Recognition of a DUF4262 domain-containing protein by a minibinder

Target, a DUF4262 domain-containing protein from Streptantibioticus silvisoli: MNDKYDTYLLMLRERIERDGYAAQYVFGDPATGAAPYGYTVGLHERDGYELVVCGLDASTTAVVLRRLAEQLRREAVQPVADLRVPGIIVGFDLLLRPVQDPDALGIVGALYGFDPPAWQAVWPDAKGHFPGDQEHGYGVSAAGQRLL

Starting minibinder, 90 residues: DDDDEELTLEDLLASARAASSSSSSSSLFLSASMSAEEIIARVKRRFPGSEPLSADEEVGYYWFRLANGRELGLLVDKENGGPSFFERER

The two are predicted to dock like this:
């Protein structure tokens, strides 16, 4: 049992060394109402934080995480609460929120033994409003994006 | 040269609908109660031409090489935050 988990963690370390991070995707669970989400593992080693996005399928999650990580690094931007990030979604910003529950990034804690800062990239509704805004028109964008 | 297409809000909305649908044939539903053979079979149906690189049924960790050269990592046991790993095509 522990050998198999350790083998998985070693494979993640190889991917982190190769690519600078590995992307992890947590499937949703309809029985509990948990939305799917994905997060980076190992990004903090060079950039000082991990990234999370919620409510999307695995392939779109990977694209958003990659483009966001690349843009923040290229522009030398350190995330702060309510930072708006243009250019990832045509015509809309992503909004960065601090992750307050580091247990959501369980593999990061398991691999490193500590919880680096993490930022959730929140995507808006069609009017450009985010979940939690007073003017937000709820729908599919709100249903899958509980703030972690 | 790998990101030829723009990412639109419509793409995210379609992705969110796909991610929330339990009845979609394109959805990949996995559980810890499934055998390794069933998990591999479901991955192969969702990603035709994929081949397993490693499988650990007891812990629920699986790695696949997809037909497009990408690698997909899966953790089916939700106790550890259950990841999937999806690497971009080269």
């Amino acid at each position: 049992m522990n050998d198999k988990y350790d083998t998985y963690l070693l494979m993640l370390r190889e991917r982190i060394e190769r690519d600078g991070y590995a992307a992890q995707y947590v499937f949703g669970d309809p029985a509990t109402g948990a939305a799917p989400y994905g997060y980076t593992v190992g990004l903090h080693e060079r950039d000082g934080y991990e990234l999370v996005v919620c409510g999307l399928d695995a392939s779109t999650t990977a694209v958003v995480l990659r483009r966001l990580a690349e843009q923040l690094r290229r522009e030398a931007v350190q995330p702060v609460a309510d930072l708006r990030v243009p250019g990832i979604i045509v015509g809309f910003d992503l909004l960065l929120r601090p992750v307050q529950d580091p247990d959501a990034l369980g593999i990061v804690g398991a691999l490193y033994g500590f919880d680096p800062p993490a930022w959730q990239a929140v995507w808006p509704d069609a009017k450009g409003h985010f979940p939690g805004d007073q003017e937000h028109g709820y729908g599919v964008s709100a249903a899958g994006q509980r703030l972690l | 040269d790998d990101d030829d297409e723009e990412l639109t809000l419509e793409d995210l909305l379609a992705s969110a609908r796909a991610a929330s649908s339990s009845s979609s044939s394109s959805s990949l539903f996995l559980s810890a109660s499934m055998s390794a053979e069933e998990i591999i079979a479901r991955v192969k149906r969702r990603f035709p031409g994929s081949e397993p690189l490693s499988a650990d049924e007891e812990v629920g960790y699986y790695w696949f090489r997809l037909a497009n050269g990408r690698e997909l990592g899966l953790l089916v046991d939700k106790e550890n935050g259950g990841p999937s790993f999806f690497e971009r095509e080269r």

The starting binder engaged two regions of the target. Its first helix lay on a largely hydrophobic patch that included target L56, I89, F92 and W123, with binder S15 hydrogen-bonded to target D57 and T60, while its acidic N-terminus reached target R66 and R67. Its strands and loops rested against target K4, Y5, Y8 and F27.

All structures and binding changes described here are computational predictions, not experimental observations. Each mutant was made from the template, meaning the best design up to that point, and every mutation was in the binder.

(1) E87I was predicted to leave binding to the target essentially unchanged. In the binder's fourth strand, E87 had only grazed target R15. The isoleucine lay against target A58 and A62 in a shifted pose, but this new nonpolar contact brought no evident net gain, and the starting design remained the template.

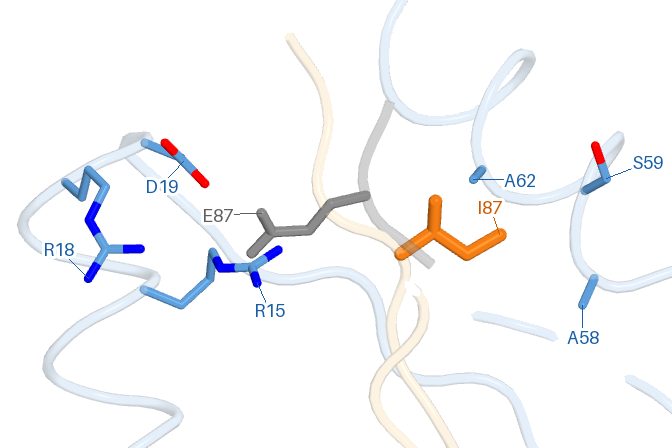
E87I near target R15, A58 and A62, with the old side chain in gray, the new one in orange and target residues in blue. Here and below, any dashes link polar atoms that lie close in one sampled model; only those that persist from model to model count as bonds in the text.

(2) All told, the S84H/F85E mutant bound the target about as well as the template in the model. The pose shifted, and both fourth-strand positions became more engaged. S84 had skimmed target Q24, Y25 and F27, whereas H84 packed against F27 and paired with its backbone. F85 had lacked a steady partner, whereas E85 touched target I107. The extra contact did not amount to an advantage, and neither mutation was kept.

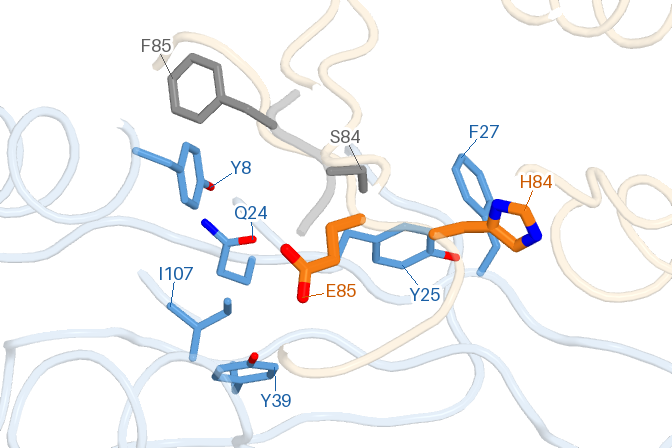
S84H and F85E near target Q24, Y25, F27 and I107, with the old binder laid onto the new pose.

(3) Versus the template, the E6D/S15E/D56Q/E58D mutant was predicted to be the weaker binder. It could not be placed reliably on the target. Previously, binder E6 had rested on target V90, binder D56 and E58 had made little contact, and binder S15 had sat against target L56, D57 and T60. A glutamate beside the acidic D57 could be both crowded and repelled, although its effect was not isolated. The mutant was discarded.

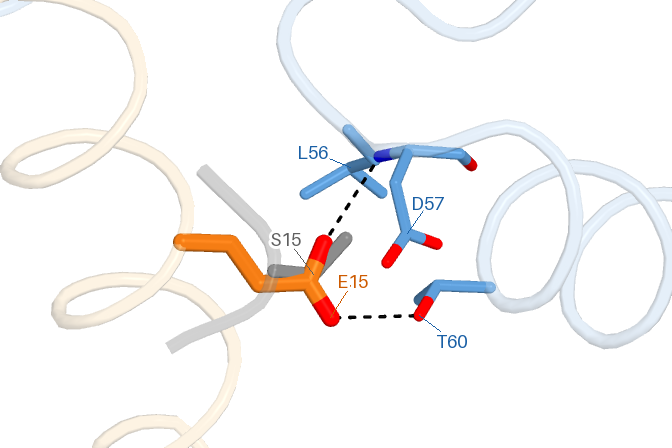
S15E with target L56, D57 and T60.

(4) In terms of predicted binding, L9P, N80F, S84Q and F85Y together made the binder far superior to the template. The pose shifted. In the first helix, P9 kept the leucine's contacts with target F92 and A126 and exchanged P124 for I89. Loop residue N80 had touched only target Y5, but F80 also reached G106, I107 and A110, a nonpolar surface suited to a phenyl ring.

The lightly engaged positions 84 and 85 also found partners: Q84 hydrogen-bonded to target Q24 and Y39 and lay on V26, while Y85 paired with the backbone of target Y25 and packed against Y25 and F27. Aromatic packing and strand pairing plausibly both helped, but no single mutation could be credited. All four entered the new template.

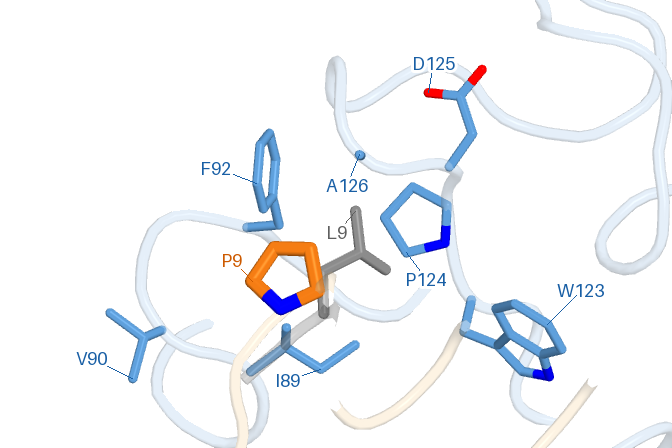
L9P with target I89, F92, P124 and A126.

(5) The S15I/A16Y/F47V/F80L mutant was expected to bind much less strongly. No dependable pose emerged. In the template, binder A16 had fitted against target W123 and V140, and binder F47 had brushed target F27. Enlarging positions 15 and 16 may have crowded the helix face while removing the serine's hydroxyl, and L80 may have covered the surface around target I107 less well. The template was retained.

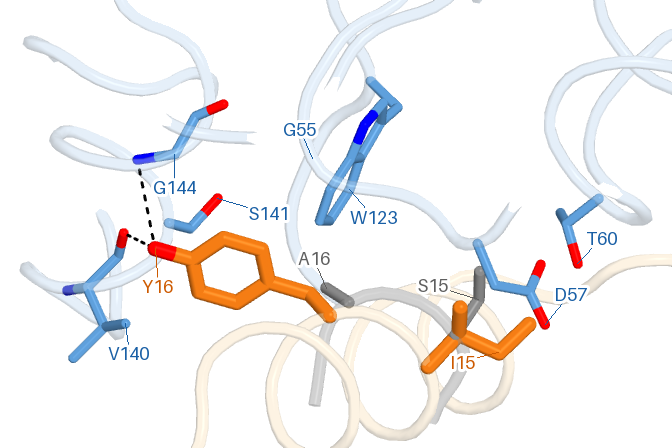
A16Y and S15I with target D57, T60, W123 and V140.

(6) The computed effect of S15W with A16E on binding was strongly detrimental. W15 spread over target P36, G55, L56 and D57 but lacked the serine's hydrogen bonds. E16 kept target V140 and bonded to the backbone of S141, but left W123. Binder A19 also lost target L56 and D57, and binder P9 lost target A126, suggesting that the larger side chains had unseated the helix. Both mutations were dropped.

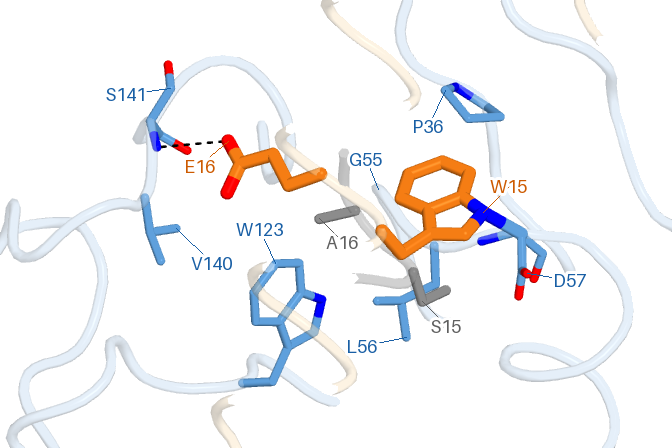
S15W and A16E with target P36, L56, D57, W123, V140 and S141.

(7) S15N alone was predicted to weaken binding greatly. The asparagine hydrogen-bonded to target D57 and T60 as the serine had, but its packing moved from T60 to D57, and binder D3 stopped packing against target R66. These modest changes hardly explained so large a loss. Since every replacement tried here was larger than serine, a tight limit on size was a reasonable inference. S15 stayed.

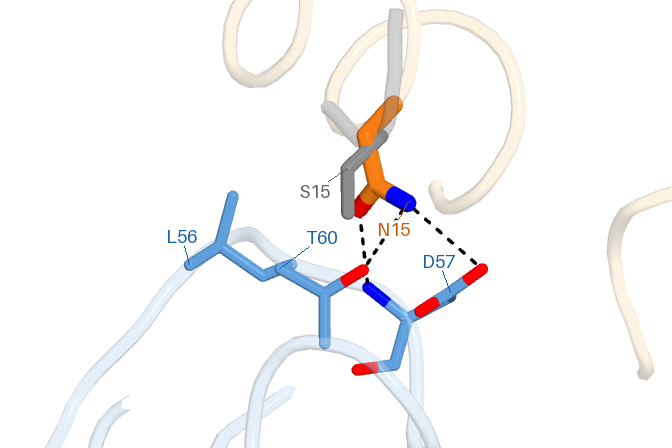
S15N with target L56, D57 and T60.

(8) Taken together, E79D and P83A gave a mutant modelled to bind more weakly. Binder E79 had scarcely met target Y5, whereas D79 formed a salt bridge with target K4, although binder K78 now lay near that same positive charge. Loop residue P83 had paired with the backbone of target F27; A83 paired with Y25 instead and packed against both. The altered pairing, the repulsion or the loss of proline's rigidity may have outweighed the salt bridge. The template was unchanged.

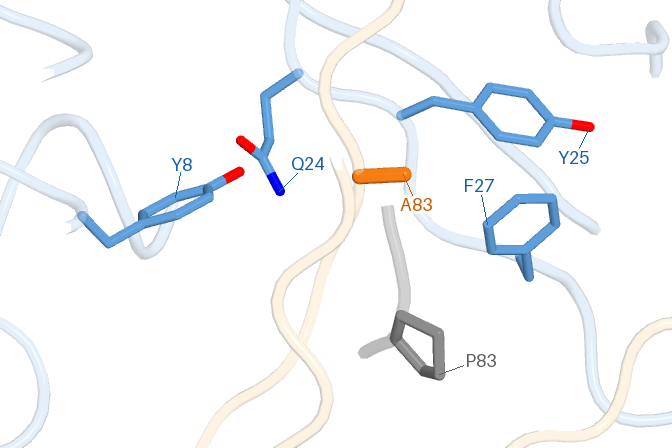
P83A near target Y25 and F27, with the old binder laid onto the new pose.

(9) Compared with the template, the E79A/G81R mutant was computed to be the stronger binder. Position 79 remained marginal beside target Y5. G81, in the same loop, had only brushed target V26, but R81 lay against target Y37 and A104 and formed a salt bridge with D101. Arginine suits such a site, offering a long stem for packing and a charged tip. It was the likelier contributor, though untested alone, and both mutations were carried forward.

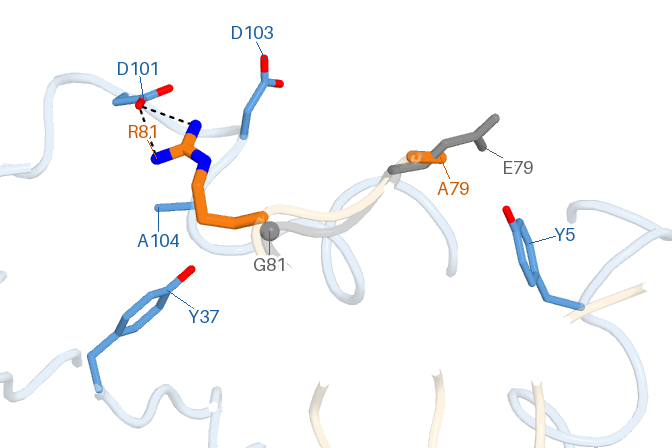
G81R and E79A with target Y5, Y37, D101 and A104.

(10) For binding the target, G73V made the design superior to the template in the prediction. The glycine, in the third strand, had offered only a backbone hydrogen bond to target Y8. The valine packed against Y8 and M11 on the target's N-terminal helix, and binder Y61 also gained contact with M11. Valine favors strand geometry and probably filled a vacant nonpolar space. This mutant became the template.

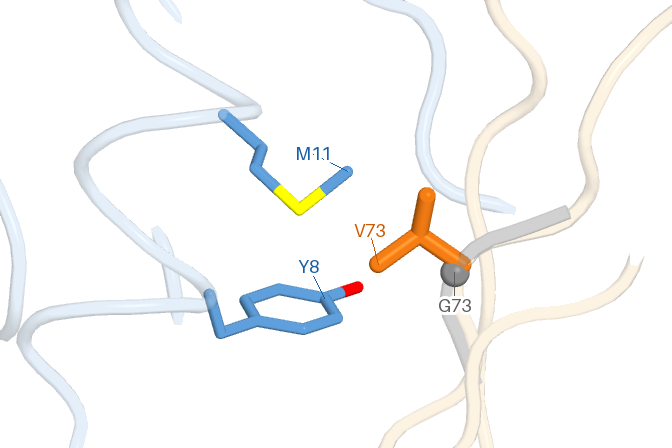
G73V with target Y8 and M11.

(11) The D77I/R88K mutant was predicted to bind far less strongly. Loop residue D77 had formed a salt bridge with target K4 and had both hydrogen-bonded to and packed against target Y5; the isoleucine held no lasting contact. In the fourth strand, K88 kept target M11 but lost the arginine's salt bridge to E14. Binder Y61 also slipped from target T7 and M11 toward K4. The lost polar links probably loosened the hold on this helix, and neither mutation was kept.

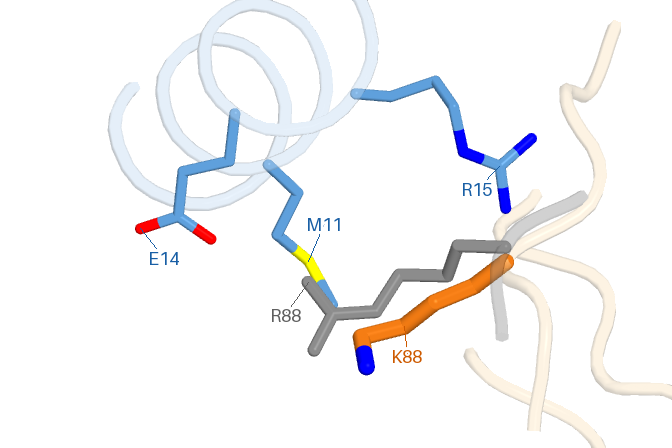
R88K with target M11, E14 and R15.

(12) The modelled effect of F29L, E58D, R81F and E87D on binding was severely detrimental. F81 still touched target Y37 but gave up A104 and the D101 salt bridge. Binder L29 gained packing with target P30, D87 gained a backbone hydrogen bond to target R15, and D58 stayed peripheral. Elsewhere, binder F86 lost target Q24 and binder R88 lost target E14. Removing the charge at position 81 was a plausible but unproven cause. The mutant was set aside.

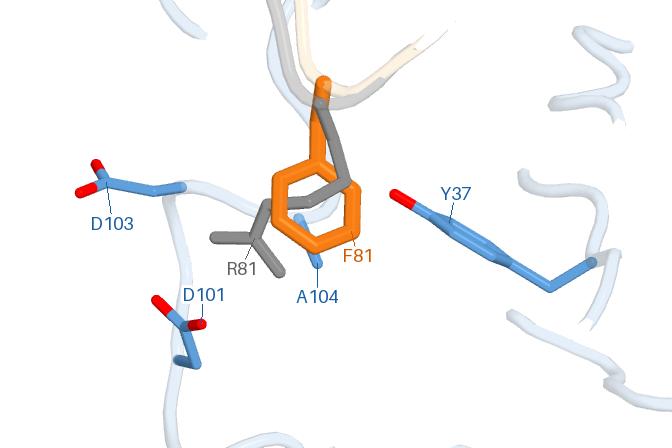
R81F with target Y37, D101 and A104.

(13) L74V with F80Y was expected to weaken binding sharply. Third-strand L74 had only skimmed target Y8 and F27, and the valine had no steady partner. Y80 kept target Y5 but lost G106, I107 and A110, while binder Y61 lost target T7 and M11. The nonpolar site that held F80 may have had no room or partner for a hydroxyl, although L74V could have contributed. The template stood.

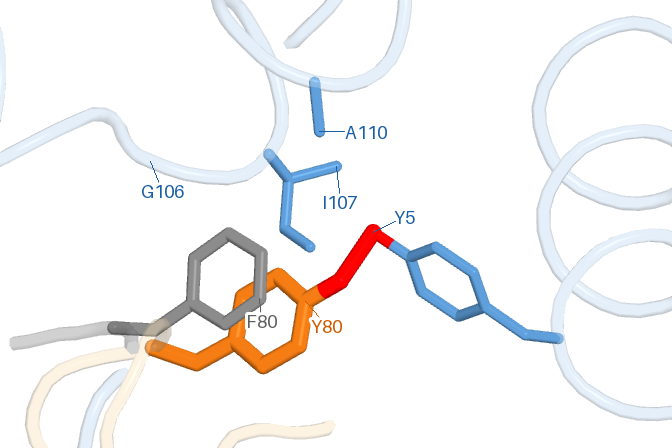
F80Y with target Y5, G106, I107 and A110.

(14) Overall, the L7M/L75P mutant bound much more weakly in the model. Its position on the target was too uncertain for new contacts to be read. Binder L7 had paired with target V90 through its backbone, as methionine could also do. Binder L75 had packed against target Y5 and Y8 from the third strand, where proline, lacking an amide hydrogen, would tend to disrupt the sheet. L75P was thus the likelier cause, and both mutations were discarded.

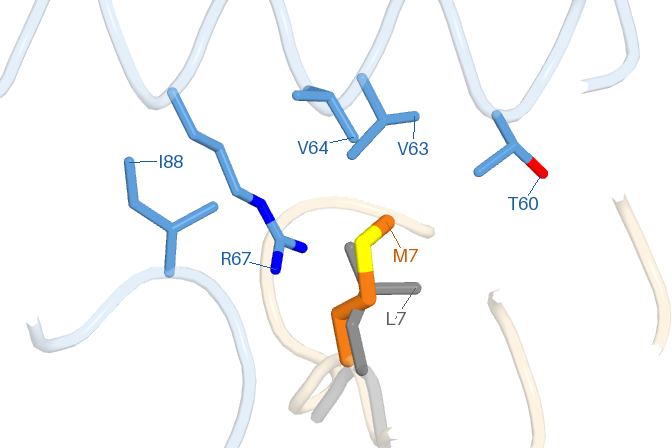
L7M with target T60, V63, V64, R67 and I88.

(15) Against the template, the L30I/F80D/P83E/Q84W mutant was predicted to be much the weaker binder. Position 30 still touched target F27, but D80 lost all the phenylalanine's contacts, consistent with the cost of placing a charge on a nonpolar surface. E83 lost the backbone pairing with target F27, and W84 kept target V26 without the hydrogen bonds to Q24 and Y39. The salt bridge from binder D77 to target K4 also disappeared. The loss could not be apportioned, and nothing was carried forward.

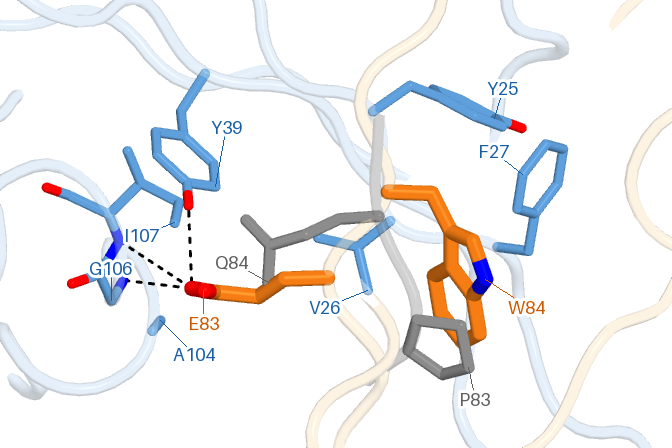
Q84W and P83E with target Y25, V26, F27 and Y39.

(16) The effect of D3E with K78D on computed binding was favorable. Direct contacts did not explain it: E3 largely gave up the aspartate's salt bridge to target R66 and backbone hydrogen bond to R67, and loop position 78 had no steady partner before or after. Elsewhere, binder L28 paired with the backbone of target G28, binder F47 and L74 closed on target F27, and binder R70 no longer lay near the like-charged target R15. These changes may have outweighed lost contacts with target Y37 and Q24. Both mutations joined the template.

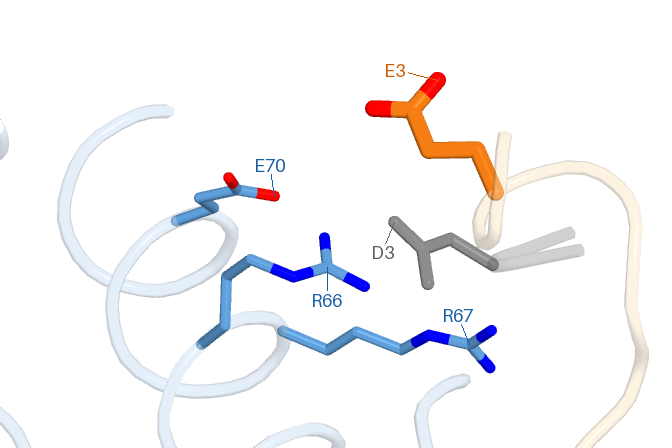
D3E with target R66, R67 and E70.

(17) The V59Y mutant was predicted to bind less strongly. The valine, in a loop, had touched target K4 and Y5, whereas the tyrosine touched only K4. Binder Y61 took up Y5, and the contacts with target Y37 and Q24 returned, but the hydrogen bonds to target G28 and A58 were lost, as was binder L74's contact with target F27. The larger ring may have nudged the binder away from those partners. V59 was retained.

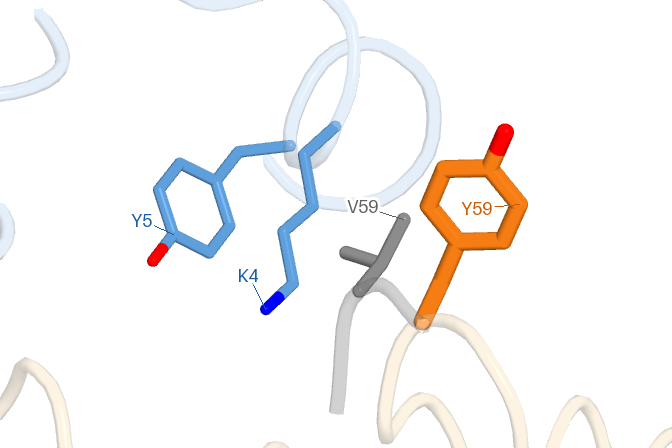
V59Y with target K4 and Y5.

The best design was mutant 16, which carried D3E, L9P, G73V, K78D, E79A, N80F, G81R, S84Q and F85Y and was predicted to bind far better than the starting design.

Final sequence: DDEDEELTPEDLLASARAASSSSSSSSLFLSASMSAEEIIARVKRRFPGSEPLSADEEVGYYWFRLANGRELVLLVDDAFRGPQYFERER

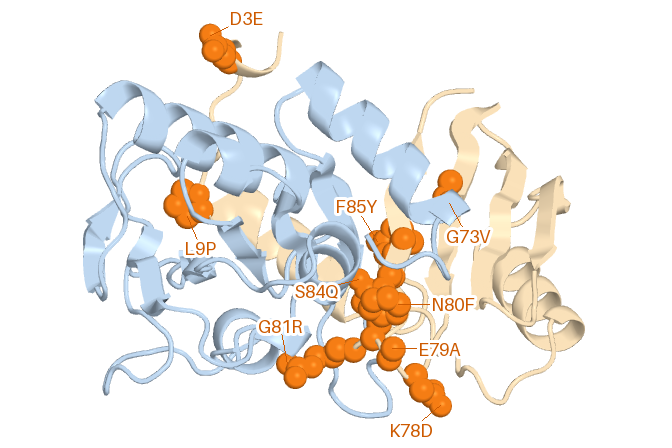
The final complex, with the target in pale blue, the binder in pale orange and side chains that differ from the start as orange spheres.

The predictions favored a close-fitting first helix, with nonpolar P9 and L12 on the patch around target I89, a small A16 against target W123, and serine at position 15 beside target D57 and T60. Along the target's N-terminal helix they favored aliphatic side chains at binder positions 59, 73 and 75, and an aspartate at 77 for target K4 and Y5. They also favored a phenylalanine at 80 against target G106, I107 and A110, an arginine at 81 for target D101, a glutamine at 84 for target Y39, and backbone pairing of binder P83 and Y85 with target F27 and Y25.

The predictions disfavored larger residues at binder position 15, even one that preserved the hydrogen bonds, and a tyrosine at 59. They also disfavored mutants that enlarged A16, replaced F80 or P83, removed the charge at 77 or 81, or put proline in the third strand. Of these preferences, only those at 15, 59 and 73 rested on single mutations; the others were inferred from combined mutations and modelled contacts.